# Mutating an antibody against a MarR-family regulator

The starting design was an antibody Fv, modelled with loops from both chains resting on a MarR-family DNA-binding transcriptional regulator from Paenibacillus. Every structure and binding change here was computed, and none was measured in the lab.

Target sequence: MTHSAEKEILLNEMLVQVGLIQKKFQSEGEDEEKRWMMAQTKDPKAIQFLKETSTIMLHVIDAIGEMQPVNGIAISKHFGIPRGSISKLTRRLVEQEVINSENLPGNKKEVWFSLTPLGQSIYDLHKNLHAQIGQNVRKFLGRYSIEQMKFLLQCMKDTSQTSWVADETKERKEAPQETSAMSDMLALLQQLDDRKLKKAKELIQVAFFD

Starting design: VH: QVQLQESGPGLVAPSQSLSITCTVSGFSLTLSVINWVRQPPGKGLEWLGMILGYDDTAYNSALKSRLSISKDNSKSQVFLKMNSLHTDDTARYYCARVRYNAFAYWGQGTTVTVSS VL: DIVLTQSPASLSASVGETVTITCRASGNLYDNFAWYQQKQGKSPQLLVYYAKTLLDGVPSRFSGSGSGTQYSLKINSLQPDDFGSYYCQHPSPLTTFGGGTKLEIK

Computed backbone of the complex, before any changes:
């Protein structure tokens, strides 16, 4: 088998694996995560909520749990999304008895939110899920040698800085630099500090992943 | 490990200002809600105010005109300032972190005595 | 504004006894309610949050109960380490503490 032919076979197989990874993190991952959380509780109200909830609702619950007592304006700023969208989400969470709402004395227009006992249990389940995922990811990656980790790390860095859509000719000897919607998004995100990056992630989830 | 530690002046004269620093570790201050509470000798707990994750503040209405809470996220520090001190402001001052919609983590407190 | 009325203000009891401390609110708290223990010379420590949930590491002889406007902390089979002051709290946007209960050895 020629060097060029072997390389082409590996490239095709790598592209298949990228597609499978993408599919796993989209819809299949969300169903698995919900099933895991539902298996960790015997509370029928929590199970019913988890069946019907969305990723965006879980992130709103996370934000309230981190910042409570918190108002809708602060949640809107945190996610960088319209107050109307936050108002719809928080109204549903109040109706489902996941959060409480209160007014400050003398200000009936400003509503403050905090978790209920049910809401706290959902928050804890979701945090435990991410802790479990983190532990499993660390255990999985620990199977590689230090040299393998260095190689994988370099591949991840190169991937985060490569355009996958646009082709732009510049003075580069090894590979052309390409620009894509994904690469443009990554470049913008890389300019953000940790606080703004968290906001950008939450905004994307709220805006596009109902 | 979550920790909070208060540091303050110990002894302050009446009519002067009080500044207390709460230094935190084991968590990110940026989005956290931090509360200030004081306890006069032999008396109960009195809430002073709080600073929220986006730097908004709320204060005990009886003390509002004399209080200011601020923070520096890069130094992991929260600051309490109180003006126009009286001998009645003698107390142990605490900072506390909110979790579970309750004050789950407390500093050790720092005693401030207001005396001429 | 919510007012918390905590009773009794002081309580004497012997090791092995069961005691109950109560806290009455001026309005419905919807289980947004906590109990704290403060031993002499120490910081307050959270015991119970959301009215009934024990913080991890708190002995099971402690229990919170109640709803609406009336809440209670029960301590079964008192131990020497349980003596000190107890405070109730509503962690509204403007936090309110009860006046405290000093639990003393008889």

Antibody residues carry H: for the heavy chain or L: for the light, numbered sequentially along each chain. Target residues have no prefix.

The heavy chain gathered around the end of a target helix and the loop after it. H:L31 and H:V33 lay against M67, H:N101 against Q68 and H:M50 against P69, while H:L52 met W112 on a strand. H:R99 formed a salt bridge with E66 and a hydrogen bond with Y123, and H:Y100 leaned on Q120.

In the light chain, L:Y50 covered L115, T116, P117 and Q120, hydrogen bonding to Q120 and the L115 backbone. L:P93 rested on L104 and W112. Each round mutated the best design so far, called the parent sequence.

## Round 1: H:V98→T

H:V98, in CDR-H3, only grazed Q68. Threonine keeps its branched shape but trades a methyl for a hydroxyl. If tested, this mutant is predicted to come out ahead of the starting design, and it became the parent sequence.

The threonine still only grazed Q68, but contacts changed elsewhere. H:V33 shifted from M67 to P69, while H:Y54 and H:R99 gained hydrogen bonds to the backbones of H78 and G65, respectively. The benefit may have come from a resettling of the heavy-chain loops.

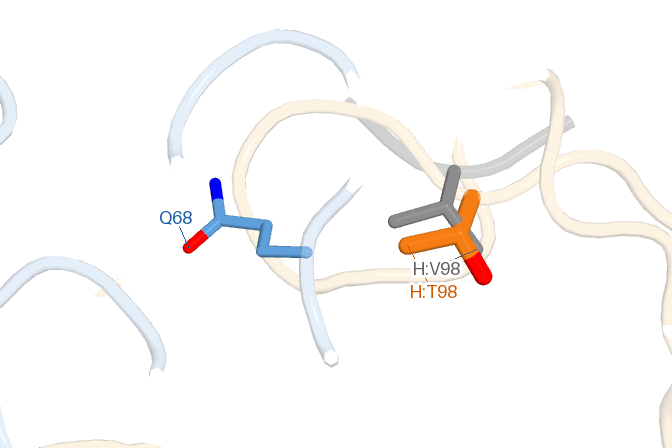
H:V98→T beside Q68, with the old side chain in gray, the new one in orange and the target in blue. Each close-up shows one of several predicted models, with close polar atoms joined by dashes; the text counts only contacts that most of the models share.

## Round 2: L:N32→G

L:N32, in CDR-L1, brushed N100, E102, S114 and L115. Following its mutation to glycine, predicted binding was essentially unaltered, and the parent sequence stayed. Glycine made no lasting contact, suggesting that the asparagine's faint touches had contributed little.

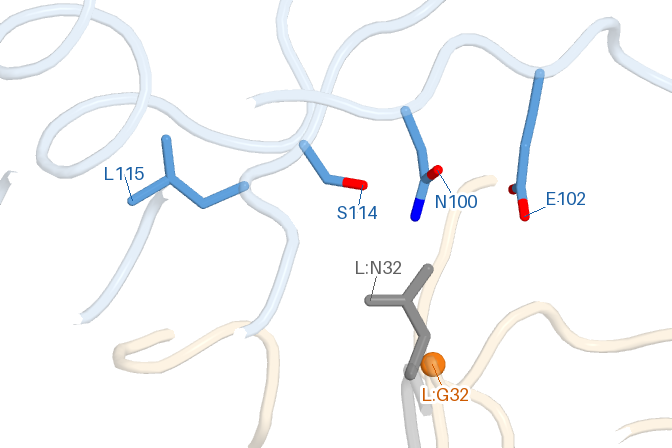
L:N32→G near N100, E102, S114 and L115.

## Round 3: H:Y100→F/H:N101→H

In CDR-H3, H:Y100 by now only skimmed Q68 and Q120, while H:N101 lay against Q68. The pair's modelled effect was to reduce target engagement, and it was dropped.

Phenylalanine kept the same faint contacts, and histidine reached S114 as well as Q68. The lost hydroxyl or the bulkier histidine ring could have been responsible, but the contacts do not explain the decline.

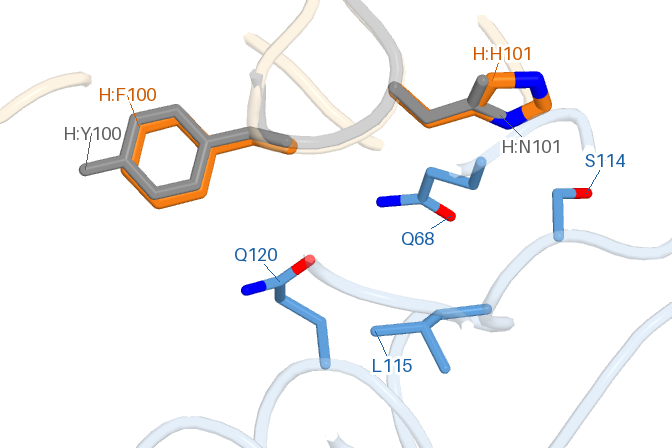
H:Y100→F/H:N101→H with Q68, S114, L115 and Q120.

## Round 4: H:L52→M/L:L94→R

H:L52, in CDR-H2, sat against P69 and W112, and L:L94, in CDR-L3, against L104 and P105. In a test, the double mutant would be expected to beat the parent sequence, so both mutations were carried forward.

Methionine kept the same partners, while arginine exchanged the leucine's nonpolar contacts for a salt bridge with E102. Either the charge pair or the fit of a more flexible hydrophobic chain could have helped, since neither was tried alone.

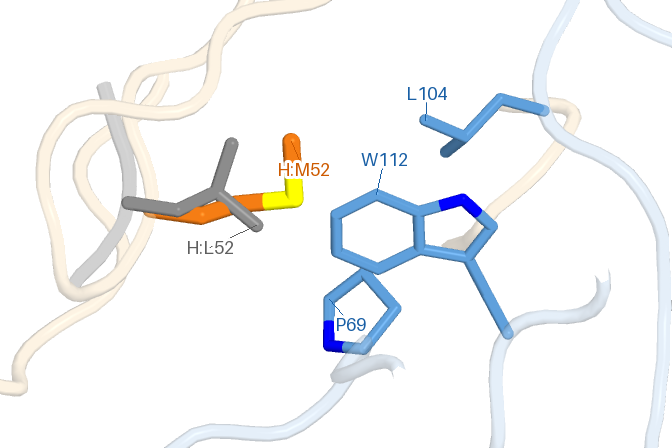
H:L52→M with P69, L104 and W112.

## Round 5: H:S32→T/L:S92→K

H:S32, in CDR-H1, had no stable contact with the target, and L:S92, in CDR-L3, rested on P69. Following these mutations, predicted binding was sharply reduced, and both were discarded.

Threonine stayed out of contact. Lysine left P69, lay along E102 and hydrogen bonded to S114. Losing the P69 contact or partly burying a charge may have been costly, although an indirect effect of the threonine cannot be excluded.

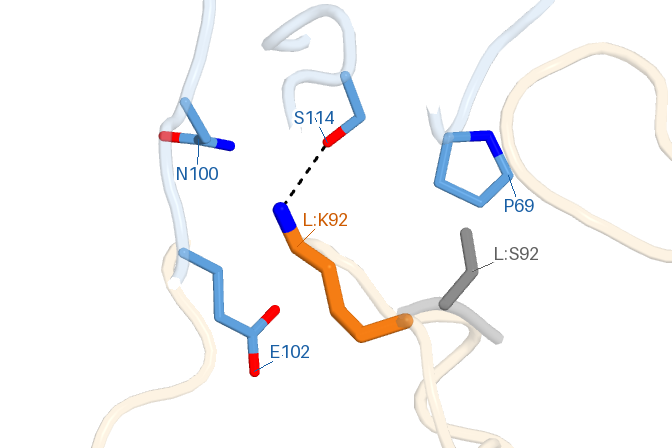
L:S92→K among P69, N100, E102 and S114.

## Round 6: L:D31→E

L:D31, in CDR-L1, lay against P117. With the side chain one carbon longer, computed engagement was comparable to that of the parent sequence, which was retained. Glutamate only brushed P117, so close contact from this position probably mattered little.

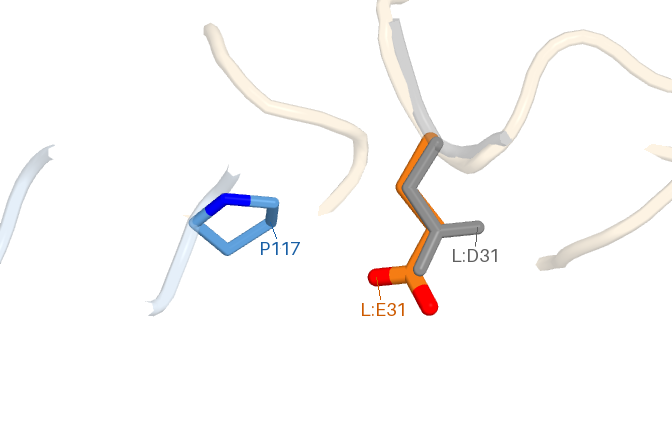
L:D31→E next to P117.

## Round 7: L:S92→W/L:R94→F

Two aromatic rings entered CDR-L3, where L:S92 touched P69 and L:R94 paired with E102. If tested, this variant is predicted to finish level with the parent sequence, and it was not adopted.

Tryptophan spread over P69, L104, W112 and S114, while phenylalanine met P105 and the salt bridge disappeared. New packing may have offset the lost charge pair. Position L:92 apparently had room for bulk, making size alone an unlikely explanation for round 5.

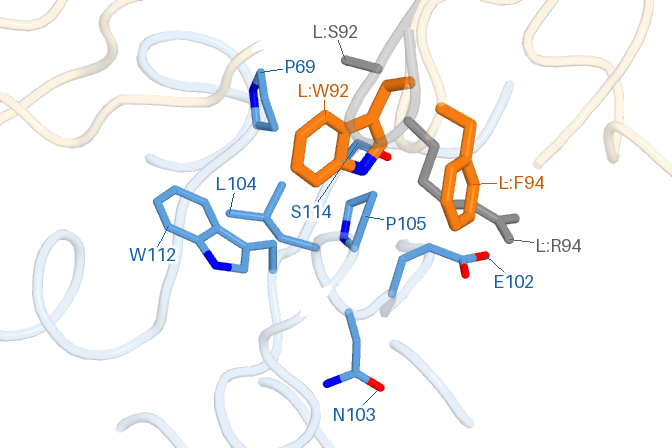
L:S92→W/L:R94→F with P69, E102, L104, P105, W112 and S114.

## Round 8: H:Y54→F/H:Y59→F

Two CDR-H2 tyrosines lost their hydroxyls. H:Y54 had rested on the helix residues A74 and K77, and H:Y59 had grazed P105. Afterward, modelled binding was about the same, and the parent sequence kept its tyrosines.

H:F54 held both helix contacts, suggesting that the ring did the work there. H:F59 lost its faint touch at no evident cost.

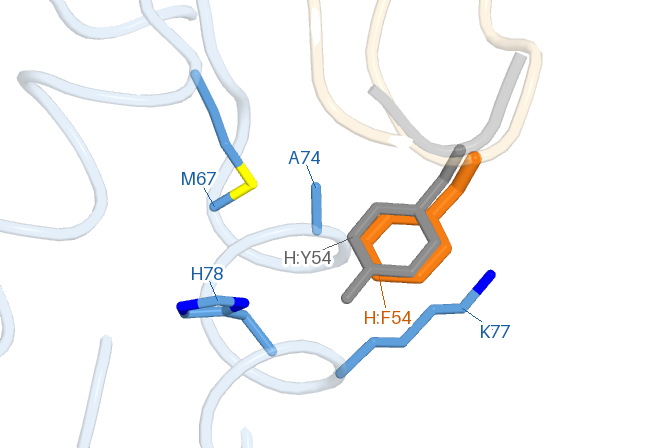
H:Y54→F near M67, A74, K77 and H78.

## Round 9: H:Y100→Q/L:P93→L

H:Y100 made glancing contact with Q68 and Q120, while L:P93, in CDR-L3, now lay against E102 and L104. Together, the mutations improved predicted engagement, and this design became the parent sequence.

Glutamine settled against Q120. Leucine reached P69, E102, N103, L104 and W112, and its backbone hydrogen bonded to E102. Replacing proline frees the backbone and restores its amide hydrogen, which, along with the wider packing, offers a plausible explanation, though the glutamine may share the credit. The gain came despite H:D56 moving near the similarly charged E110.

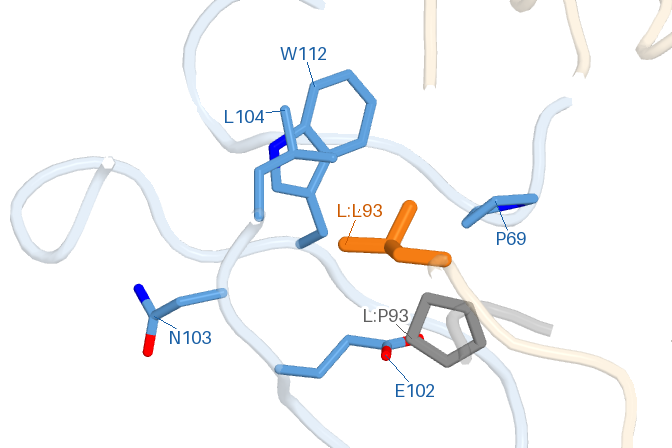
L:P93→L with P69, E102, N103, L104 and W112, the old binder superimposed on the new pose.

## Round 10: H:L31→R

H:L31, in CDR-H1, leaned on M67. An arginine here would be expected to tie with the parent sequence, so leucine stayed. Arginine kept the M67 contact and added H78, its long carbon stem probably standing in for the leucine.

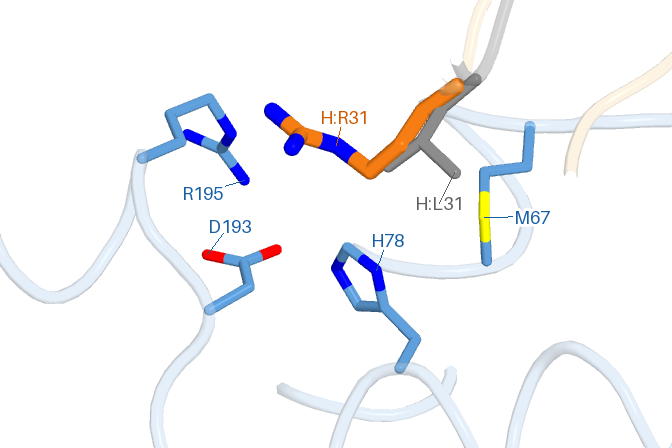
H:L31→R with M67, H78, D193 and R195.

## Round 11: H:V33→T

H:V33, in CDR-H1, sat against P69. Following the mutation, computed binding hardly moved, and valine was kept.

Threonine preserved that contact and hydrogen bonded to the backbone of M67 and Q68, while L:N32 gained a hydrogen bond to N100. Polar groups give up water to form such bonds, which may be why they brought no net gain.

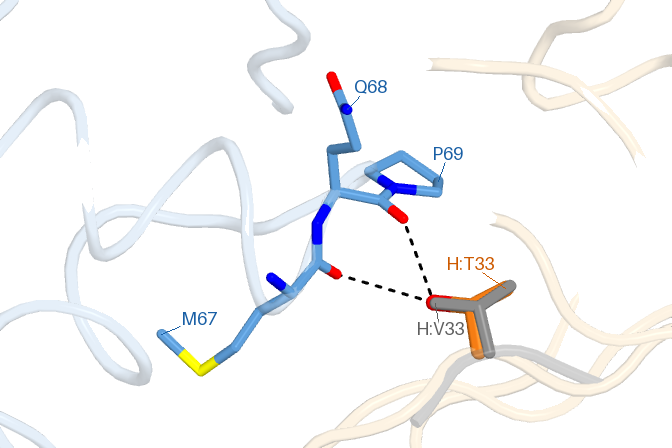
H:V33→T beside M67, Q68 and P69.

## Round 12: L:Y30→N

L:Y30, in CDR-L1, just reached P117. Replacing its ring with a small amide left predicted engagement comparable, and the parent sequence stood. Asparagine skimmed N100 and P117, consistent with a tolerant position at the rim of the interface.

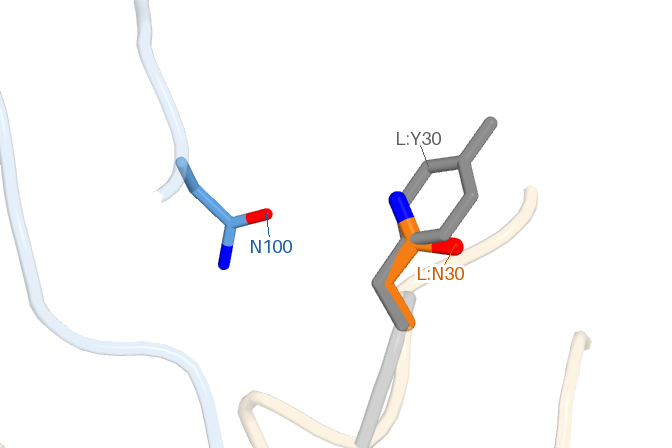
L:Y30→N near N100.

## Round 13: H:D55→G

H:D55, in CDR-H2, had no persistent partner on the target. The glycine mutant is predicted to test level with the parent sequence, and it was set aside. Glycine found no partner either, so neither the lost charge nor the added flexibility seemed to matter.

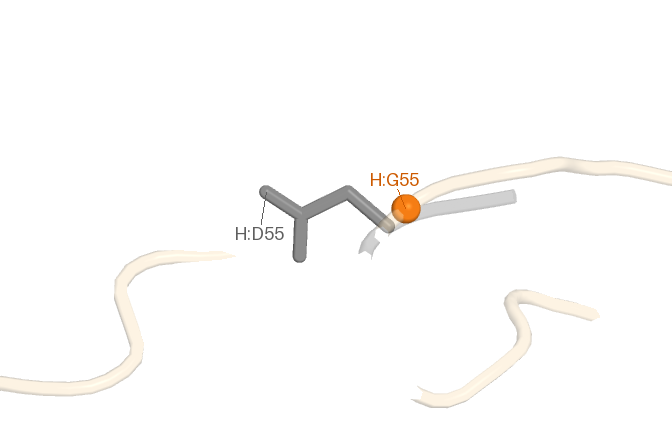
H:D55→G, with no target residue near enough to show.

## Round 14: H:V33→T/L:D31→G

The threonine mutation returned alongside a glycine in CDR-L1. H:V33 rested on P69, and L:D31 by now only brushed P117. Following both changes, modelled binding was much as before, and neither was kept.

Threonine again touched P69 and bonded to the M67 and Q68 backbone, while glycine lost contact with the target. Together with rounds 6 and 11, this suggested two individually neutral changes.

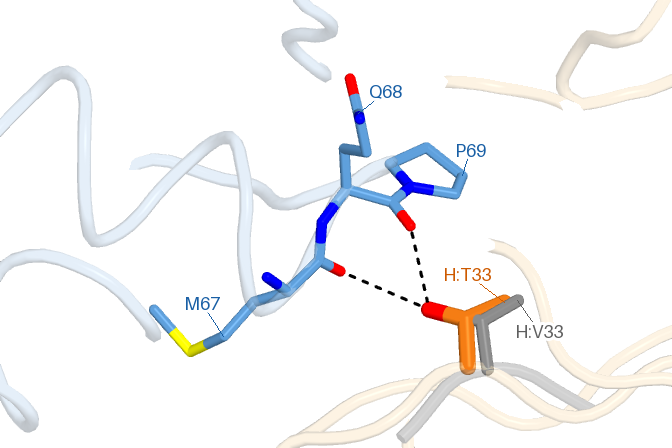
H:V33→T in the double mutant, with M67, Q68 and P69.

## Round 15: L:L93→Y

L:L93 nestled among P69, E102, N103, L104 and W112, with its backbone bonded to E102. Tyrosine reduced predicted engagement relative to the parent sequence, so leucine remained.

The ring kept only L104 and W112, and the backbone hydrogen bond vanished. Elsewhere, L:R94 lost a contact with P105 and H:N101 regained one with Q68. The large, rigid ring probably could not fit where leucine had.

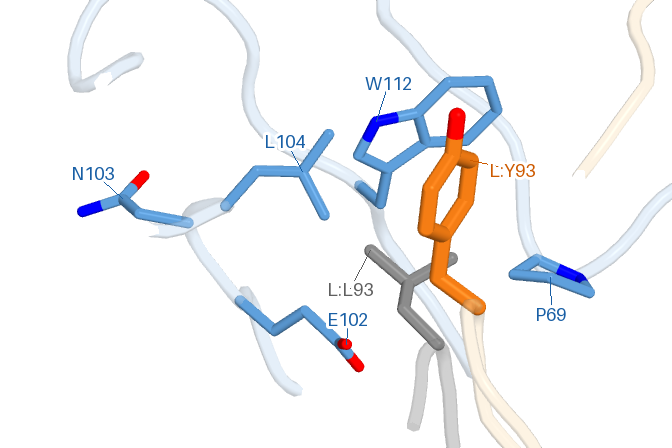
L:L93→Y among P69, E102, N103, L104 and W112.

## The final design: H:L52→M/H:V98→T/H:Y100→Q/L:P93→L/L:L94→R

The best design was the one from round 9. It was predicted to bind far better than the start, with moderate confidence in the modelled interface.

Final design: VH: QVQLQESGPGLVAPSQSLSITCTVSGFSLTLSVINWVRQPPGKGLEWLGMIMGYDDTAYNSALKSRLSISKDNSKSQVFLKMNSLHTDDTARYYCARTRQNAFAYWGQGTTVTVSS VL: DIVLTQSPASLSASVGETVTITCRASGNLYDNFAWYQQKQGKSPQLLVYYAKTLLDGVPSRFSGSGSGTQYSLKINSLQPDDFGSYYCQHPSLRTTFGGGTKLEIK

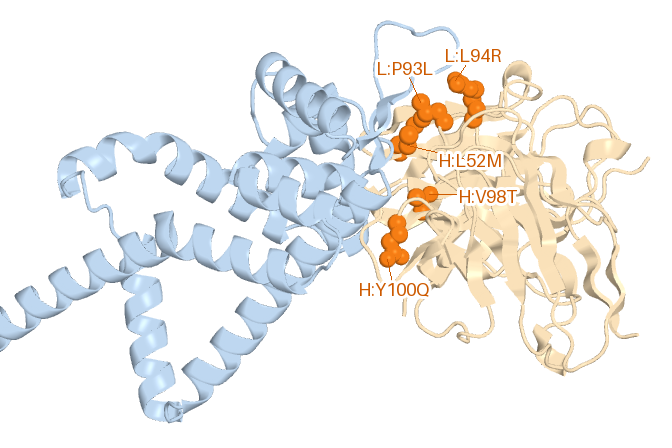
The final complex, with the target in pale blue, the binder in pale orange and side chains that differ from the start as orange spheres.

## What this target wants

The predictions favor nonpolar, aliphatic side chains over P69, L104 and W112, a patch covered by H:V33, H:M50, H:M52 and L:L93. Around it, the models retained H:R99 against E66 and Y123, and L:Y50 against the stretch from L115 to Q120. Both look like anchors, though neither was mutated. Either tyrosine or phenylalanine served at H:54, and either leucine or arginine at H:31.

The predictions also favor threonine at H:98, the only mutation to help when tried alone. H:M52 with L:R94, and H:Q100 with L:L93, are supported as pairs. L:R94 ended up against P105, so its earlier salt bridge does not appear essential.

They argue against tyrosine at L:93, against H:Y100→F/H:N101→H and, most strongly, against H:S32→T/L:S92→K. Changes at L:30 through L:32 and extra hydrogen bonds from H:33 brought no clear predicted benefit.